The target is a bacterial DUF1684 domain-containing protein, or possibly one domain of it. Its site combines a patch rich in aromatic side chains, a loop with exposed backbone, and a polar, partly helical flank. The binder is an 82-residue minibinder.

Target sequence: MDVATLRREKDELFGHSHDSPLTHEQRHAFIGLRYFPEDPAYRFEVALDPEPTQIVEAVETSDGSTSELVRAGRLRFRVGDRDTELLAYEQGHSLFIPFRDRSSGNETYGAGRYVEAEPLGSGRYLLDFNRAYNPYCAYNENWSCPLPPRENWLEVEIRAGEQTFPHDA

Starting binder: GKLDNVYKAREFVKEELKKYDNADKIKVEVGYDKKKDKVFVKVESDLLFPPATPNIATDDLELLLLEAEDAIHLFLNPPKIR

Folding the sequences together gives this model.
Amino acid sequence: MDVATLRREKDELFGHSHDSPLTHEQRHAFIGLRYFPEDPAYRFEVALDPEPTQIVEAVETSDGSTSELVRAGRLRFRVGDRDTELLAYEQGHSLFIPFRDRSSGNETYGAGRYVEAEPLGSGRYLLDFNRAYNPYCAYNENWSCPLPPRENWLEVEIRAGEQTFPHDA
Amino acid sequence: GKLDNVYKAREFVKEELKKYDNADKIKVEVGYDKKKDKVFVKVESDLLFPPATPNIATDDLELLLLEAEDAIHLFLNPPKIR
Repeated sequence: MDVATLRREKDELFGHSHDSPLTHEQRHAFIGLRYFPEDPAYRFEVALDPEPTQIVEAVETSDGSTSELVRAGRLRFRVGDRDTELLAYEQGHSLFIPFRDRSSGNETYGAGRYVEAEPLGSGRYLLDFNRAYNPYCAYNENWSCPLPPRENWLEVEIRAGEQTFPHDA
Repeated sequence: GKLDNVYKAREFVKEELKKYDNADKIKVEVGYDKKKDKVFVKVESDLLFPPATPNIATDDLELLLLEAEDAIHLFLNPPKIR
């Protein structure tokens, strides 16, 4: 599914479905999610550097609790001329990557965002930040969400994917 | 008061879960959050998506039940888009 279609279907879900993470009040006022324009500079094909042992990590959540995530390994790529690394967690056949970047608290949610890397085979993954999305806790206080670990707090801007949700709209 | 709202929310959740053959895939906790001074409903599951746990706390019983109903439905019928 391309990014444009994904974004249209997500707006339909958020605004009109009982399965929306938005409150009933938010759905009533909903006029669409905000995104950076799609940018191929933030799409990467990467190799997973696998975690050598099974590590179940207690990751802090937005409400001060913990959630258990299983480390899959590390992804390495370049943003402009900057070498960049992210710790990835297992999520079925895909990888789950909670991250913060230099846009966090400015154009994007301050506590960070999520992206999932899809398998391409042979230990390689598609990491496309144009598909980065807000944790549900960015929308309202009804949600408790895993927070990015400190090692996933990037020193670069990731100017792709979902932007800050407008709470006053 | 708050104790009465906890009892009402627990009964509502019990009846709501009866509507689902797969209700055993989630655990729903209803109680009183002393720190927030509010009644809460929390939905837990082992699902890999959404990577989030509903934890609804409010003094408005009608809103609490409405949001709890939606959270139960979501986790027993999770969306396929991210």

All structures and binding effects here come from computation, and none has been measured. Each mutant is built on and compared with the template, the best design so far. Swaps are always in the binder.

## T53L/I56Q/L66H

Binder T53 makes a backbone-to-backbone hydrogen bond with target S144, while I56 rests against target N142 and L66 against target H24. Predicted affinity falls sharply, and the mutant has no reliable docked pose. Threonine and isoleucine both favor extended backbone, so replacing them may unsettle the segment that pairs with the target, though no single swap can be blamed.

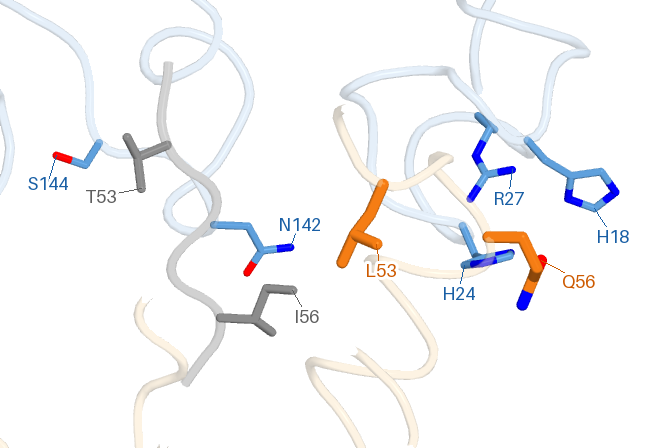
T53L and I56Q laid onto the template's pose near target H24, N142 and S144, with old side chains gray, new ones orange and target residues blue. The close-ups each come from a single predicted structure, whose polar contacts are dashed; the discussion ignores those that don't recur across predictions.

## E67M/L74M

Both positions lie in the binder's second helix, where E67 grazes target T23, H24 and N142, and L74 sits against target D19 and W143. The pair is computed to be unfavorable. M67 settles on N142 and M74 keeps leucine's partners, so the contacts offer no clear explanation. Losing a charge or adding two flexible side chains may be the cost.

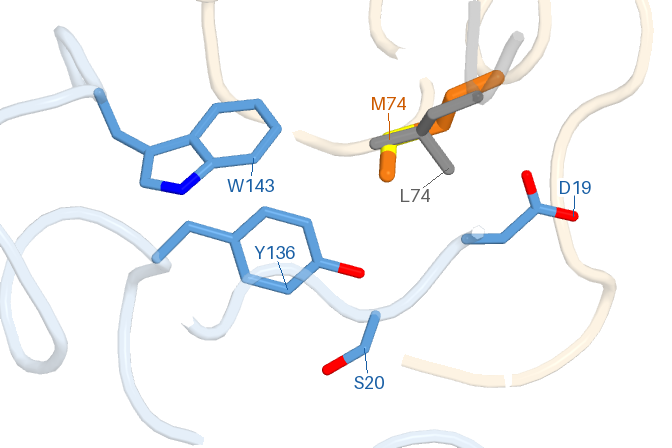
L74M with target D19, S20, Y136 and W143.

## P51A

P51, in the binder's interface loop, lies against the rings of target F96 and Y114. The alanine mutant is a poorer predicted binder. A51 still reaches both rings, which suggests that proline offers something beyond contact, probably a backbone restrained in a shape that suits the site.

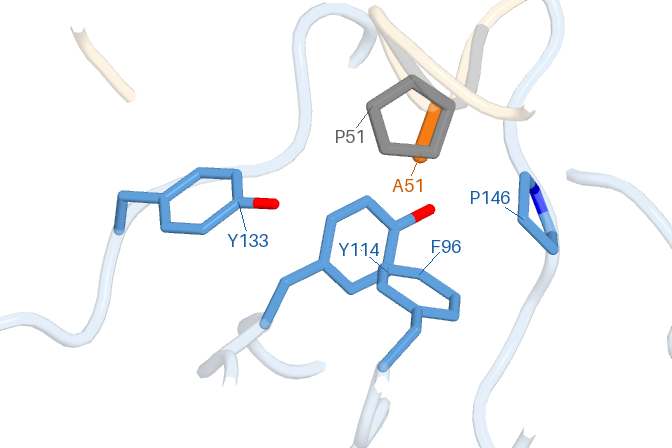
P51A beside target F96, Y114, Y133 and P146.

## L48Q/N55E/I56V

Binder L48 touches target Q91 and hydrogen-bonds to it through its own backbone. In the binder's third strand, N55 pairs backbone to backbone with target N142, which I56 also touches. Predicted affinity falls, and the model cannot place the binder with confidence. The new charge at 55 or the reduced nonpolar surface at 48 and 56 could be responsible.

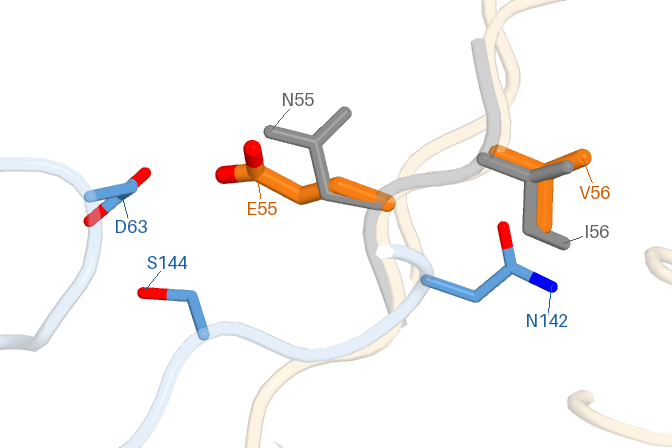
N55E and I56V near target D63, N142 and S144.

## A52N

The methyl group of binder loop residue A52 tucks against target Y136 and W143. This one swap is computed to be strongly unfavorable, leaving no dependable pose. Asparagine is larger and needs hydrogen-bond partners, so it probably fits badly in a snug space lined by aromatic rings.

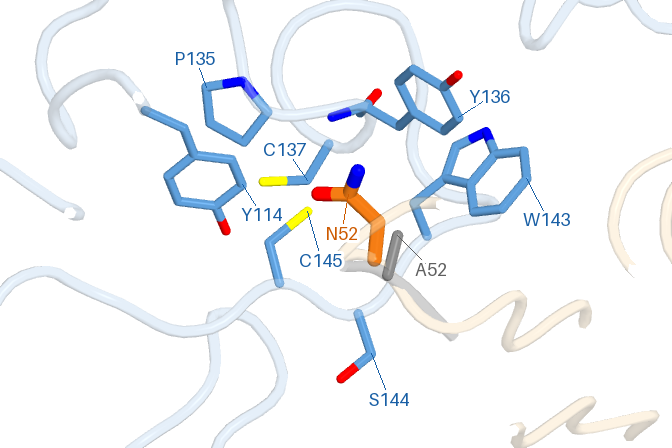
A52N among target Y114, Y136, W143 and C145.

## P79L

P79, in the binder's C-terminal tail, leans on target L13. Predicted affinity is essentially unchanged, and the template stays. L79 makes no lasting target contact, while binder L74 gains a backbone hydrogen bond to target D19. The contact with L13 seems either minor or easily offset.

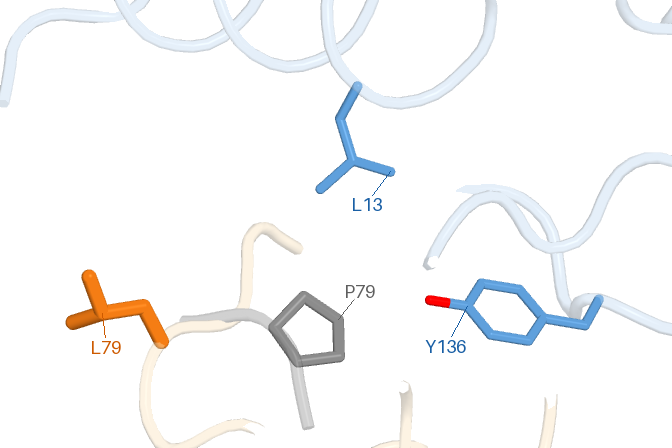
P79L with target L13 and Y136.

## P51W

Here the largest side chain replaces the binder proline that meets target F96 and Y114. The result is a poorer predicted binder whose placement is uncertain. Since alanine also does worse here, a likely reading is that this position depends on proline's compact ring and restricted backbone, which extra bulk cannot replace.

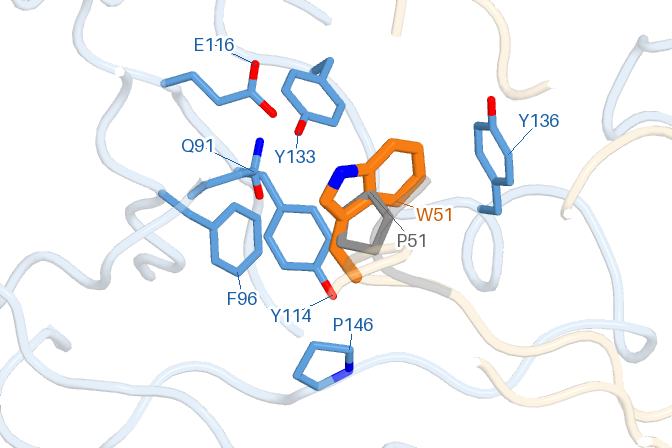
P51W amid target Q91, F96, Y114, Y133 and P146.

## A52G/D70L/F75W

Binder A52 touches target Y136 and W143. On the second helix, D70 hydrogen-bonds to target H24 and forms a salt bridge with target R27, and F75 lies against W143. Predicted affinity drops steeply, and no trustworthy pose emerges. Each swap is a plausible cause: glycine loosens the loop, leucine cannot make aspartate's polar bonds, and tryptophan may crowd W143.

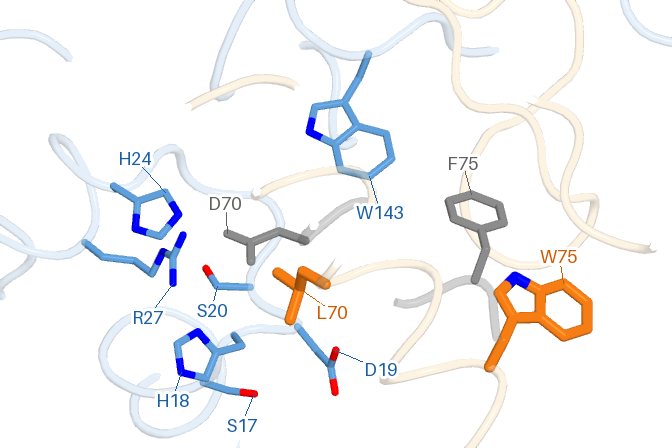
D70L and F75W laid onto the template's pose near target D19, H24, R27 and W143.

## E67V/F75A

Binder E67 only brushes target T23, H24 and N142, whereas F75 rests on target W143. The combination is computed to be favorable, and it becomes the template.

V67 just skims N142, and A75 has no stable contact. The interface loop shifts: binder F49 gains target Q91 and F96, P50 leaves target Y136 for Y114, and L48 releases Q91. Removing bulk may let the loop reseat, but this mutant alone cannot show which swap helps.

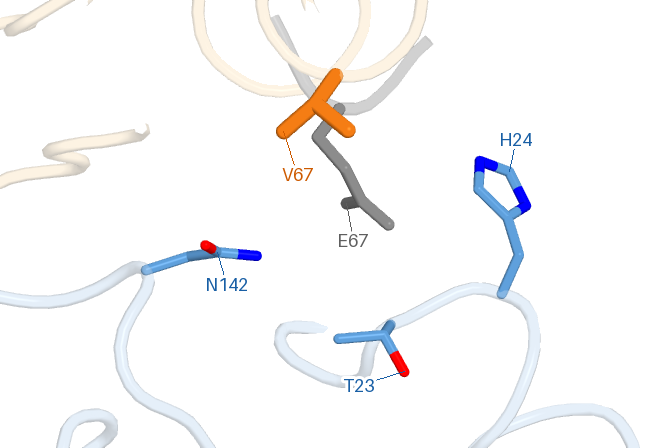
E67V near target T23, H24 and N142.

## A52L

This swap enlarges the binder alanine next to target Y136 and W143 while keeping it nonpolar. Predicted affinity falls. L52 keeps both partners and adds target Y114 and C145, so more contact is not necessarily better. Taken with the asparagine mutant, this suggests a space sized for a methyl group, where larger side chains disturb the fit.

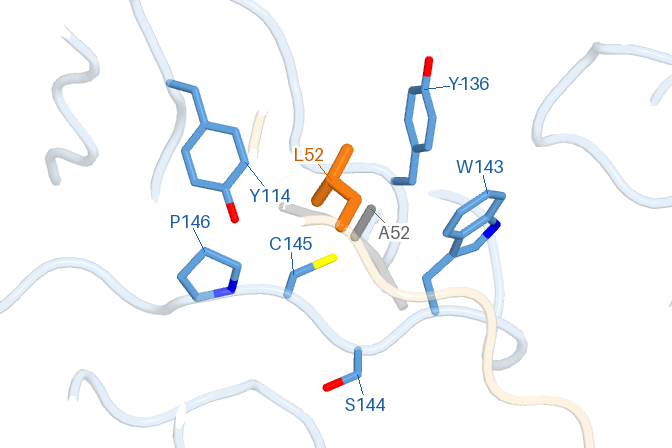
A52L surrounded by target Y114, Y136, W143, C145 and P146.

## P54K/L74W

Binder P54, in the third strand, and L74 both touch target W143, and L74 also meets target D19. Together the swaps give a poorer predicted binder. Both new residues keep these partners, and W74 adds target Y136. However, binder A52 loses Y136, P51 trades target F96 for L69, and N55 loses a hydrogen bond to target D63. The bulky indole may be displacing the loop, though the lysine could also contribute.

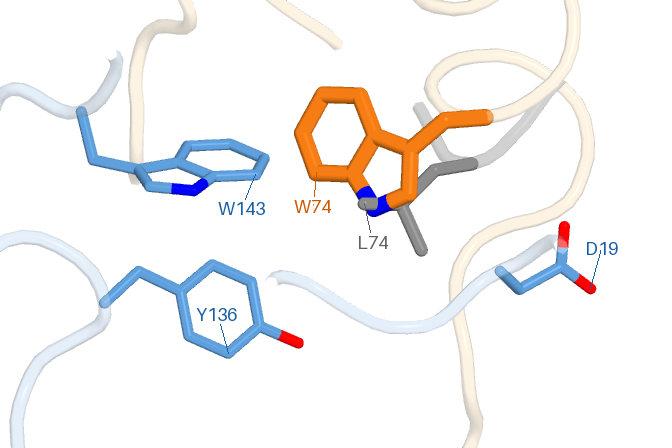
L74W beside target D19, Y136 and W143.

## P50L/P51F/P79W

In the template, binder P50 contacts target F96, Y114 and Y133, P51 contacts target F96 and P146, and P79 contacts target L13. The triple swap is computed to be highly unfavorable, with no credible docking arrangement. Replacing both adjacent prolines with larger residues probably costs the loop its shape, although the tail swap cannot be excluded.

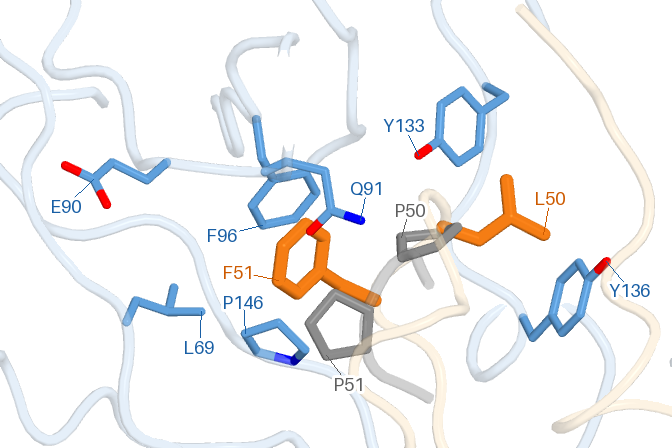
P50L and P51F near target L69, F96, Y133 and P146.

## F49H

Binder loop residue F49 lies across target Q91 and F96. With histidine here, predicted affinity falls. H49 keeps only Q91, binder P51 also leaves F96, and binder R82 loses its salt bridge to target E116. A smaller, more polar ring seems less able to hold the loop against F96.

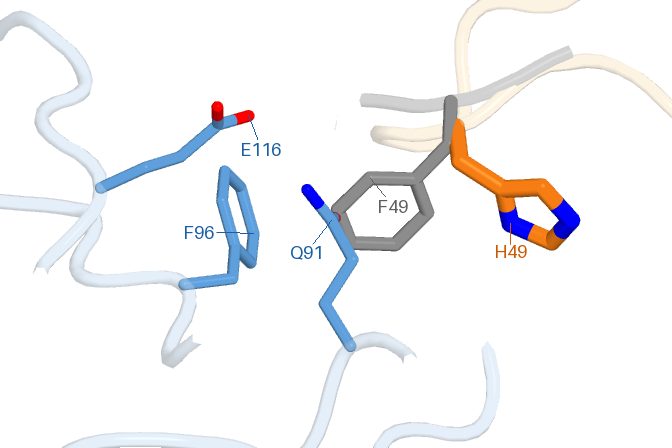
F49H with target Q91, F96 and E116.

## V67E

Binder V67, which only skims target N142, returns to the starting glutamate. Predicted affinity rises sharply, and this mutant becomes the template.

E67 now lies against target T23 and hydrogen-bonds to the backbone of target H24. Nearby, binder D70 gains contact with H24 and regains its salt bridge to target R27. Glutamate has the reach and hydrogen-bonding ability that valine lacks, and it is also better suited to a helix. This template differs from the start only by F75A, so the earlier predicted gain apparently came from that swap, despite E67V.

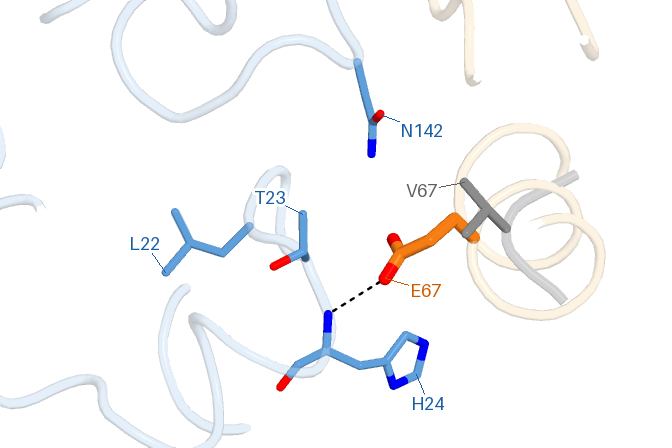
V67E beside target L22, T23, H24 and N142.

## F49L/P51Q/L74M

Binder F49 now touches target Q91, F96 and E116, P51 touches target F96 and P146, and L74 touches target D19 and W143. This mutant is a much poorer predicted binder. L49 has no persistent target contact, Q51 keeps only P146, and M74 adds target Y136. Weaker packing around F96 is a likely cause, in line with the single swaps at 49 and 51.

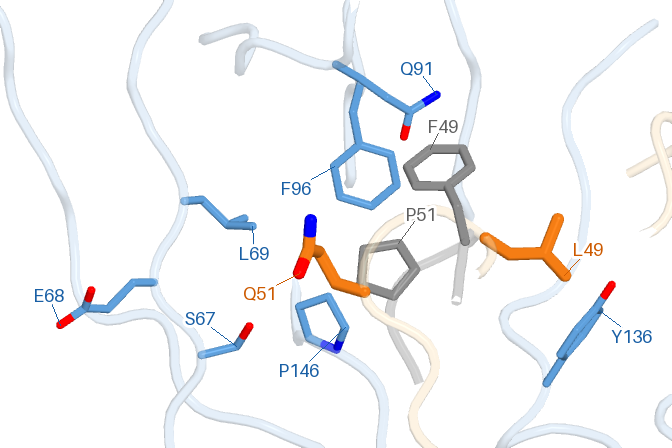
F49L and P51Q near target L69, Q91, F96 and P146.

## F49L/A52S/E67K

These swaps replace binder F49 on target Q91, F96 and E116, A52 on target Y136 and W143, and E67 on target T23 and the H24 backbone. Predicted affinity falls a long way. L49 retains only Q91, S52 retains only W143, and K67 loses the backbone hydrogen bond. Binder L66 and D70 also lose interactions with H24. The loop and helix both appear to loosen, and the swaps' shares cannot be separated.

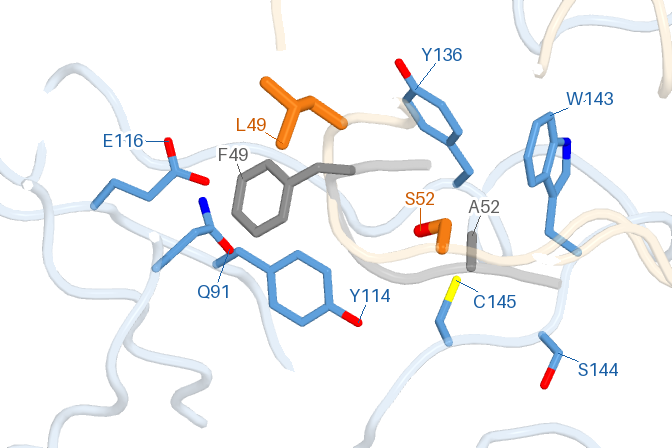
F49L and A52S with target Q91, E116, Y136 and W143.

## Y7R/P54L/A75F

Y7, in the binder's first helix, and A75 have no regular contact with the target, while binder P54 rests on target W143. The set is computed to be favorable and is carried forward as the template.

R7 also stays clear of the target. L54 spans target N142 and W143, the restored F75 meets W143 again, and binder F49 and P51 both reach target L69. Leucine may cover W143 better and suit a strand better than proline, but no mutant isolates it. Because F75A is favorable in the starting design, F75 is either helpful only in this new setting or carried by the other swaps.

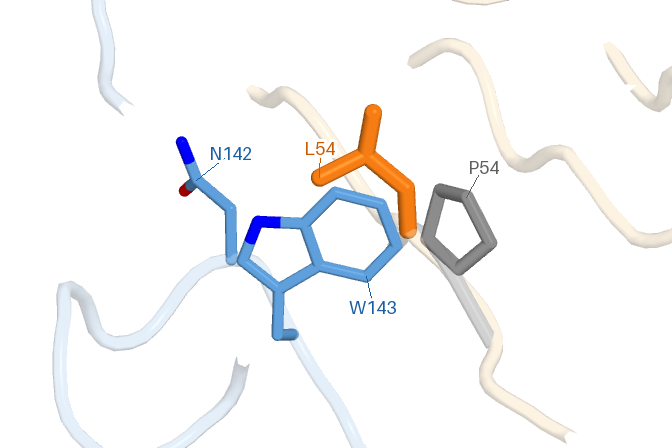
P54L against target N142 and W143.

## L66D

L66, on the binder's second helix, lies against target H24. The swap is computed to be about neutral, so the template is kept. D66 only grazes H24, and binder F49 loses target L69. Tolerance of so different a side chain suggests that leucine's contact here contributes little.

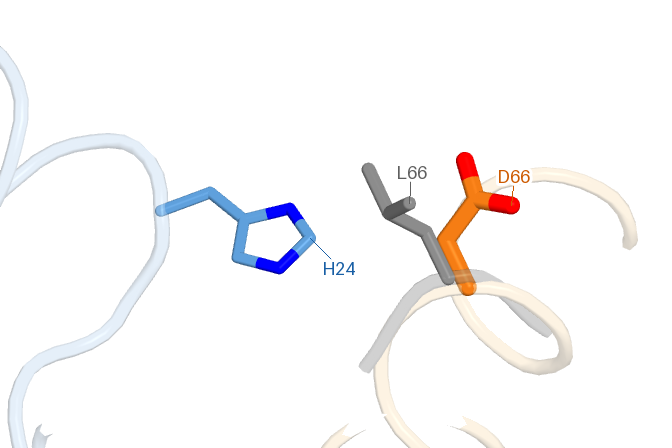
L66D next to target H24.

## What the target wants

The best design overall is the Y7R/P54L/A75F mutant. With positions 67 and 75 back at their original residues, it differs from the start only by Y7R/P54L. It is a much better predicted binder than the start, and its interface is modelled with confidence.

Final binder: GKLDNVRKAREFVKEELKKYDNADKIKVEVGYDKKKDKVFVKVESDLLFPPATLNIATDDLELLLLEAEDAIHLFLNPPKIR

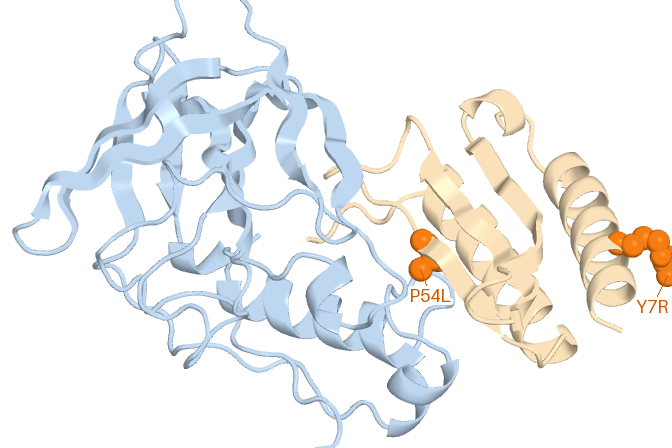
The final complex, with the target pale blue, the binder pale orange and side chains that differ from the start as orange spheres.

The predictions favor a compact, restrained binder loop on the target's aromatic patch. That means a nonpolar ring at F49 for target L69, Q91 and F96, prolines at 50 and 51, and a small alanine at 52 beside target W143. Evidence is most direct at 49, 51 and 52, where every single swap lowers predicted affinity. Next to the loop, binder T53 and N55 pair through their backbones with target S144 and N142. Binder L54, L74 and F75 gather around W143, although the ring at 75 is not consistently an advantage.

On the polar flank, the predictions favor glutamate at binder position 67, reaching the backbone of target H24. The best design also keeps D70 for target H24 and R27, a residue swapped only in combination, and the untested salt bridge from R82 to target E116. Binder positions 66 and 79 tolerate the single swaps tried.

The changes to avoid, by these predictions, are a more polar ring at 49, loss of proline at 51, bulkier or polar side chains at 52, and valine at 67.